Target sequence, a peptidase M28 domain-containing protein from Kyrpidia: MKGGEKSALEDRVVKEFFRLVQIPSPSRGERRMADYVRRRLGQLGVAVEEDRAGRLIGGTAGNLLVRLPGSEGRTPLLFVAHLDTRGGGAKASPHLHGDRIVGDGSRPLGADDKAGVAILLETVRLLVERRAPHAPLEILFTVGEEVGLMGAKVFDVDRLTARCGFVFDAPGPVGSAVLRGPAQGVVRGAFLPQVRSRRWGRRELGSSPGRAAAAALAGMGLKRREHGIEARILSIGGFARGEGTMSITAEVVGYDSQRVWEKMDRIGQSVRQSAESHRLHAEVRTAVLFPAMNVEPMDPVVLRFCQAARQLGVPIRFGEADGGSDAHVLNARGLPTIALGVGYEDAHSLRESVKVRALADGVRLALALAGSAEE

Starting sequence, a minibinder of 70 residues: GKYELLYRSPDGSLAIYQNEKGNILFAEKVDPDEPIDDDEREYDIIIYNPKTKKNINKIVTGKQLKKILQ

Co-folded model of the target and the binder:
């Protein structure tokens, strides 16, 4: 990287990011990353609590909770980043390319969300080293975020004293905040042969599961957009040639939770009606992944962000996500939370990258949020 | 009318389409691993008409399938 002076802060957080992306951390396989984070914080004398999320979600590590005591009377805060990465089964190979960090094109860099992890680790280091007053701070490193927010969903939010939450996990520049995101749910419908109750020997007389699936799909309204609600097929299981079973998995996404739930119900009804018409048994399972989040612009969490961003002189931009984050889960649990831009782009792709300056500015924003901004 | 893609399996062996009238078309490759020109490849298809509630099930070539999807 060339062009102008680099700060010691920038060098340190970039170095930490380089280390983090070289530690494999696939969803539910975050053991090595969790141990690294614990070790780095232990070097600062900071204790780390690990919860039982690993056991509950079929993974190798739990969520990590860090508490930094702060000044009495200041609003307690929560900072969040997730430890897992999409495509994280092997280490990435980070390189500087102009003002950005990129991978070698063989796998995603892991900037989502090792950028957030790097920012929070450097923030903790500076808060400890400065010994200056700051707000009481809880930091949550989550597991299994990329596979359905699994760690956050099982985390015991009642353990927190924080009243405002900030998830360091959004694309775009520092100064961007995501206040709004969609609800998402999944419906799985399966067509199974009816089993005759006789001892032996009788053929099933039901229709092909493929014909039943086609009829069900026709009734699902997949091409029809209703009040911003979209539904699509995620997968088809079984065989169209009628090998005994067939299943459809559909995703429903929209910014109105109730309408998403209603669409999911209609999809399930289409499966059941088609199964009945084709003399098949239907199994319908629904899963609410998360409700919509919609944090009001005048919420104290947003006002706190705006104050910190102005203090740094960064432009403020509000936006909405097209998917879920740990912020969705925290808001659903009653903790007002927004997601913050950390400078990554093209998440989950082979072209994933992060701006060098955004890592440093992310640290400065975290310090300003905590009431300990650098001059 | 024109069929639009709703789903394609990761290995490309199954695709699902729907047209403006709501008809659903499943297309599954008969022999997905054979190195055959796609126009000559056989597809097992199901076409469902929601108005009549009737299915058509037949094997077509990729060339015939392209015509049907138009």

The site centers on a target helix with a nonpolar face of A213, A214, L217 and A218, preceded by R211. Beside it lie a strand running through I233 to I236 and a loop bearing K223. The binder lays its own strands across this surface. All structures and binding effects described here are computed, and none has been measured.

Q: What does N55F, on the binder's fifth strand, do?

A: Computed binding goes up sharply. Both asparagine and phenylalanine rest against the target's R211, while binder I46 loses its contact with target G210. The partner at position 55 is unchanged, so the gain probably reflects a better fit: a flat ring can cover more of an arginine side chain than a small amide can. This variant becomes the best design so far.

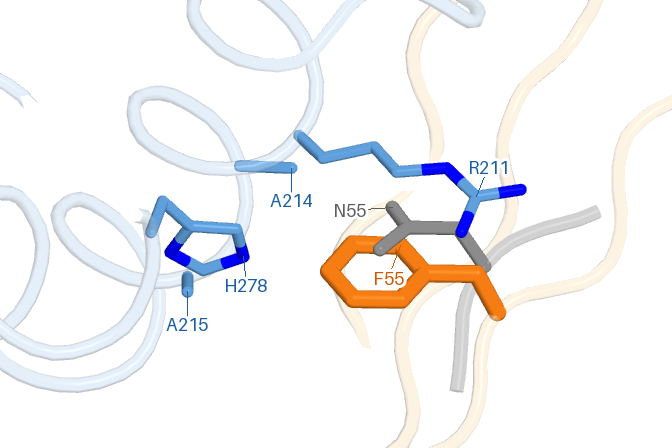
N55F beside target R211, A214, A215 and H278, with the old side chain gray, the new one orange and target residues blue. Throughout, dashed lines are the polar contacts of just the one model drawn; the text goes by what most predictions agree on, which may be fewer bonds.

Q: How does the design fare with F26Y, I46Y and I59L, on strands three, four and five?

A: The variant is far inferior by the score. Binder F26 touches target L205, A213, A214, L217 and F239, whereas Y26 sits against G210, R211 and A214. Binder position 46 trades target L205 for a hydrogen bond to R211, and position 59 has no lasting contact either way. The whole binder shifts, and its Y7 leaves target I233 and S235. Two bulky rings with polar tips may fit poorly here, though no single mutation can be blamed. None is kept.

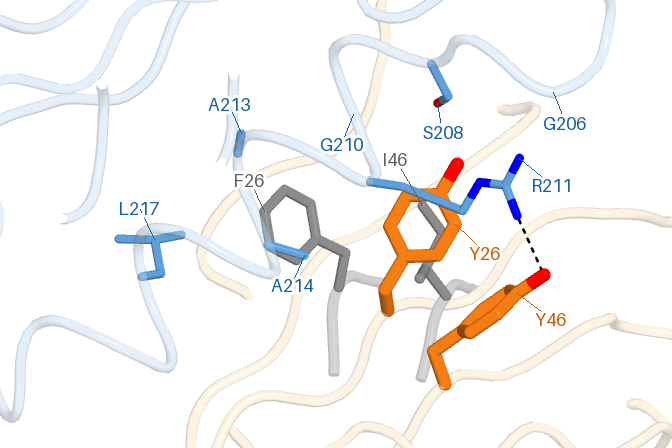
F26Y and I46Y with target G210, R211, A213, A214 and L217.

Q: What about F26I alone?

A: This mutation is computed to be favorable. Isoleucine keeps only target A214 and F239 among the ring's former partners, while binder F55 now reaches target H278. A smaller nonpolar side chain may let the neighboring strands settle more comfortably on the helix. F26I joins N55F in the best design so far.

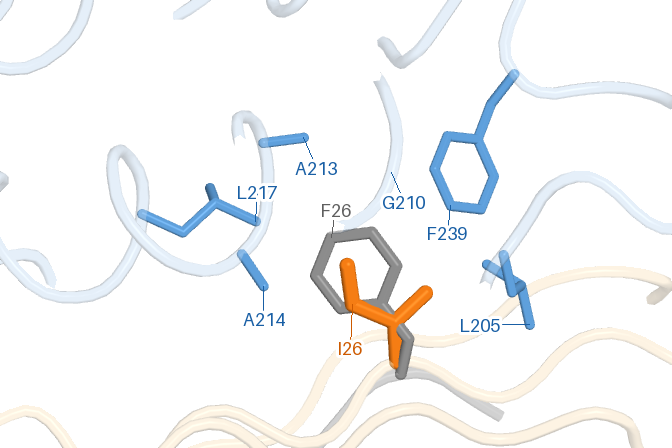
F26I among target L205, A213, A214, L217 and F239.

Q: What follows from Y7K, I26T and D44N, on strands one, three and four?

A: Computed binding goes down steeply. Binder K7 still lies along target I233 to I236, but the hydrogen bond to the target backbone moves from I236 to L234. Binder T26 loses target F239 and only grazes A214, and position 44 stays clear of the target. A likely cost is the exchange of nonpolar surface for charged or polar groups at positions 7 and 26. The variant is dropped.

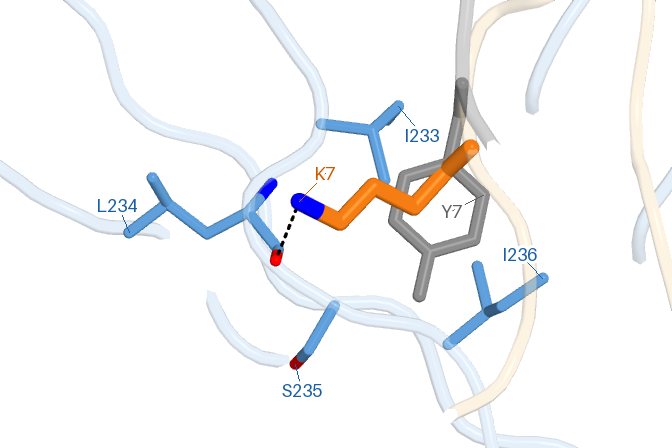
Y7K along target I233, L234, S235 and I236.

Q: Suppose E4A and L6I, on the first strand, are paired with F55V. What happens?

A: Together they are expected to reduce affinity greatly. Alanine cannot form the salt bridge that binder E4 makes with target K223, and binder I6 only brushes target L222, where leucine packs. Binder V55 keeps target R211 but falls short of H278. Each mutation weakens a contact, so the loss may be shared. The best design so far stands.

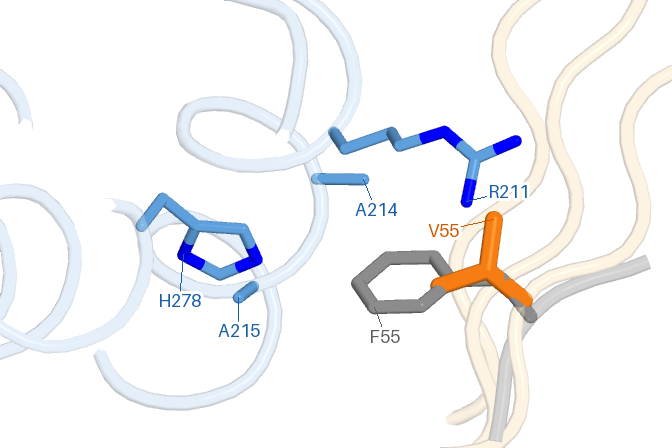
F55V near target R211, A214, A215 and H278.

Q: How do Y7G, the loop mutation V30L and F55N compare with the best design so far?

A: They are computed to be strongly unfavorable. With no side chain, binder G7 gives up tyrosine's hydrogen bond and hardly meets target I233 and I236. Binder N55 loses target H278 and most of its contact with R211, and L30 lacks valine's faint touch on target R241. The binder changes position, plausibly because two aromatic supports go at once. These mutations are set aside.

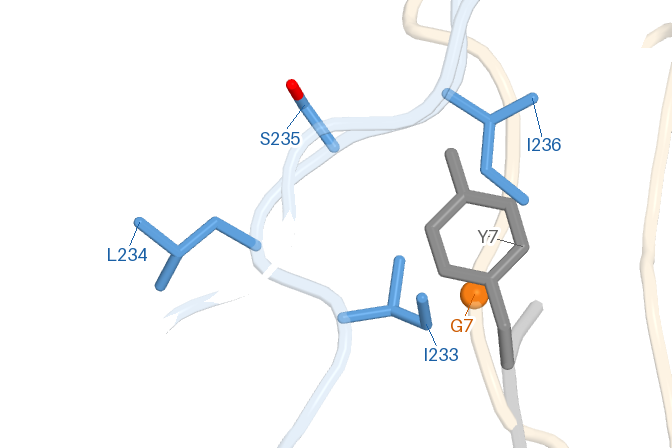
Y7G beside the target strand from I233 to I236.

Q: What is the effect of Y7T with I16W and Q18W, the latter two on the second strand?

A: Computed binding goes down. Binder W16 adds target A213, M246 and I248 to isoleucine's partners, L217 and I236. However, binder W18 loses glutamine's contact with target K223, and T7 retains only target I233 and I236, without the hydrogen bond. Binder F55 also parts from target H278. The added contacts apparently do not repay these losses, and the variant is not kept.

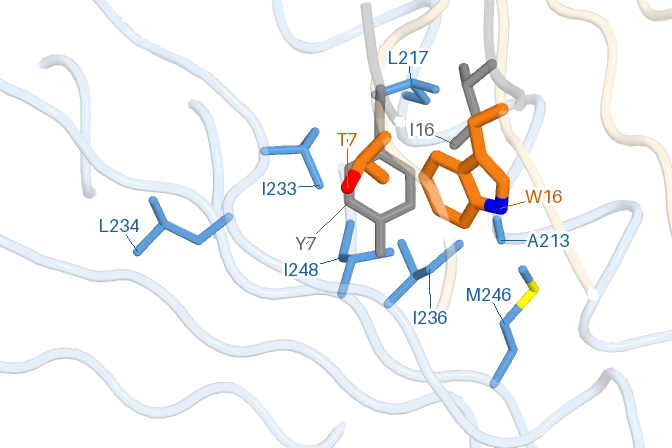
I16W and Y7T with target A213, L217, I233, I236, M246 and I248.

Q: And E4D, I16A and the loop mutation E20D?

A: This set is expected to enhance affinity. Binder D4 preserves the salt bridge to target K223, which position 20 only skims before and after. Binder A16 largely withdraws from target L217 and I236, and Y7 loses its hydrogen bond to target I236. In return, binder I26 meets target L217, binder N57 meets target G206, and binder E28 forms a salt bridge with target R203. Less bulk at position 16 may let the sheet sit closer, but that mutation is not tested alone. All three are carried forward.

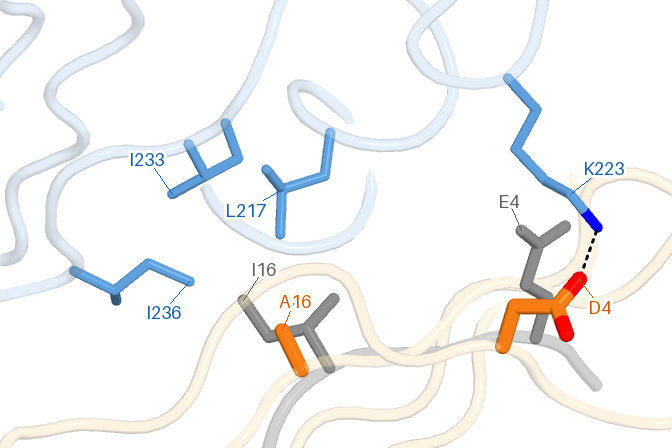
I16A and E4D with target L217, K223, I233 and I236.

Q: What does E28Q, on the third strand, change?

A: Computed binding stays about level. Glutamine keeps glutamate's packing against target L205 but loses the salt bridge to R203. That charge pair seems to add little, perhaps because water competes for both partners. The best design so far retains E28.

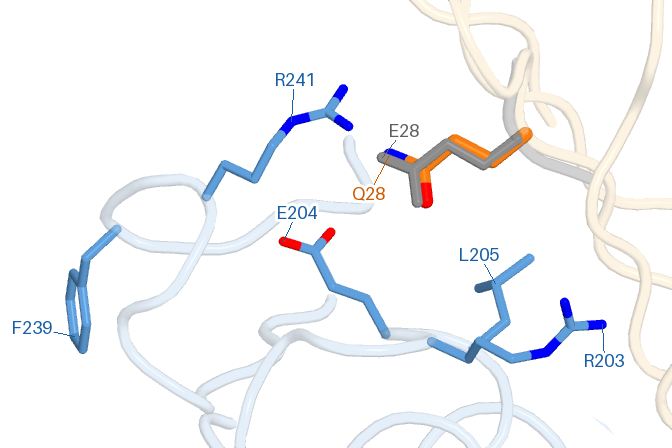
E28Q near target R203, E204, L205, F239 and R241.

Q: How does a variant with L6Y, the loop mutation P50F and F55I fare?

A: By the score it is far inferior. Beforehand, binder L6 touches target L222, P50 touches target A218, and F55 touches target R211 and H278. The variant cannot be placed reliably on the target, so there are no new contacts to explain the result. It is discarded.

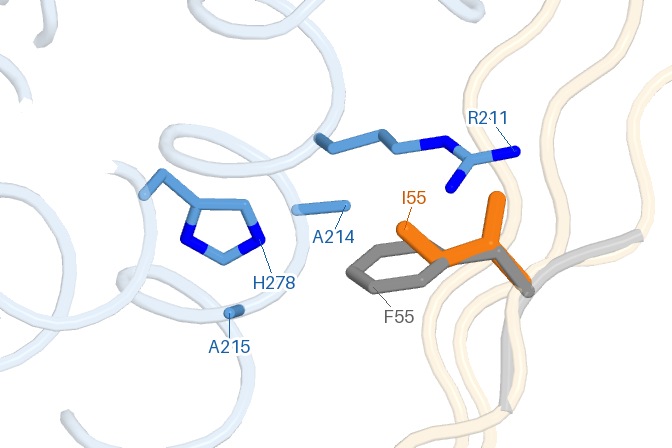
F55I overlaid on the earlier design's pose, with target R211, A214, A215 and H278.

Q: What comes of Y7N, I26F and the second-strand mutation N19T?

A: The combination is computed to be unfavorable. Binder N7 hydrogen bonds to the backbone of target I233 and L234 but lacks tyrosine's broad packing. Binder F26 exchanges target L205 for M246, and position 19 remains at the fringe of target K223. Binder I46 also loses target R211. The new hydrogen bonds seem insufficient to offset these changes, and the earlier comparison at position 26 suggests that phenylalanine bears part of the cost. The best design so far is unchanged.

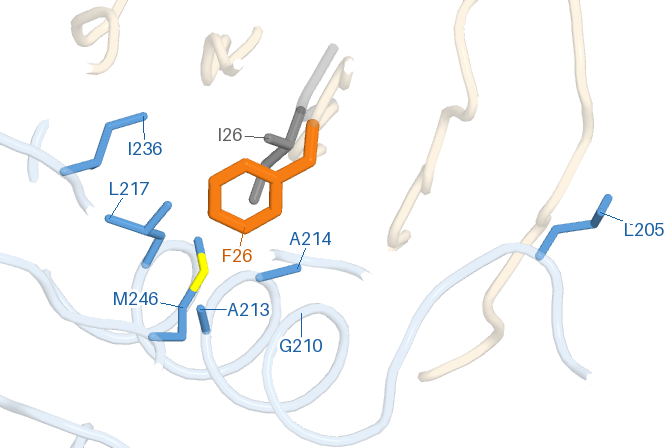
I26F among target L205, A213, A214, L217 and M246.

Q: What if A16S, I46R and F55I are made together?

A: Computed binding goes down by a wide margin. In the best design so far, binder A16 lies just at the edge of target L217 and I236, I46 nestles among target L205, R211 and A214, and F55 spans target R211 and H278. No dependable arrangement emerges for the variant. Repulsion between binder R46 and target R211 is one possible cause, and loss of the ring is another. Nothing is carried forward.

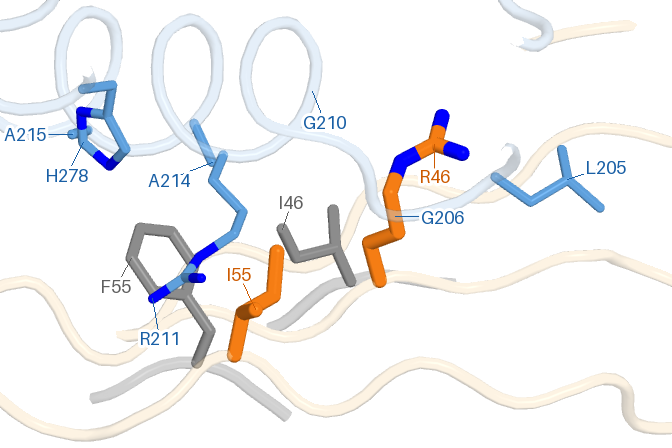
I46R and F55I with target L205, R211, A214 and H278.

Q: Where do L14Y, I24R and F55W, on strands two, three and five, lead?

A: They are expected to reduce affinity severely. Binder L14 starts out against target I236, I24 against target A214, L217 and A218, and F55 against target R211 and H278. The variant's placement is too uncertain to read contacts from. Burying arginine on the nonpolar helix face would probably be costly, though the larger rings may also interfere. The variant is dropped.

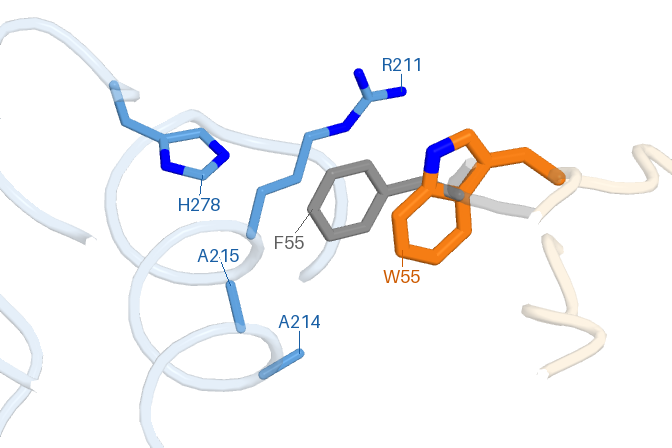
F55W superimposed on the earlier design's pose, beside target R211, A214, A215 and H278.

The best design overall carries E4D, I16A, E20D, F26I and N55F. Its computed binding is far above that of the start, and its interface is predicted with confidence.

Final sequence: GKYDLLYRSPDGSLAAYQNDKGNILIAEKVDPDEPIDDDEREYDIIIYNPKTKKFINKIVTGKQLKKILQ

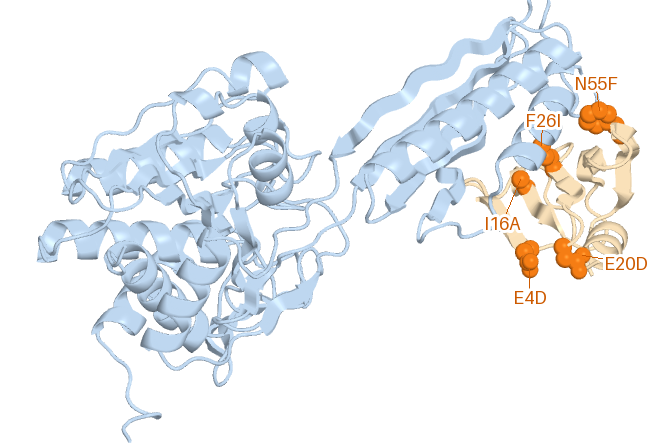
The final complex, with the target pale blue, the binder pale orange and side chains that differ from the start as orange spheres.

Against this target, the predictions favor a largely nonpolar sheet over the alanine-rich helix, supplied by binder I24, I26, I46 and Y48, with P50 in the adjoining loop. The clearest preferences come from single mutations: phenylalanine over asparagine at binder position 55, beside target R211 and H278, and isoleucine over phenylalanine at position 26. The charge at position 28 appears dispensable.

With less certainty, because these residues change in groups, the predictions favor tyrosine at binder position 7 along the target strand, leucine at 6 against target L222, an acidic residue at 4 facing target K223, and a small side chain such as alanine at 16. They disfavor combinations that remove the rings at 7 or 55, put a hydroxyl at 26, or introduce arginine at 24 or 46.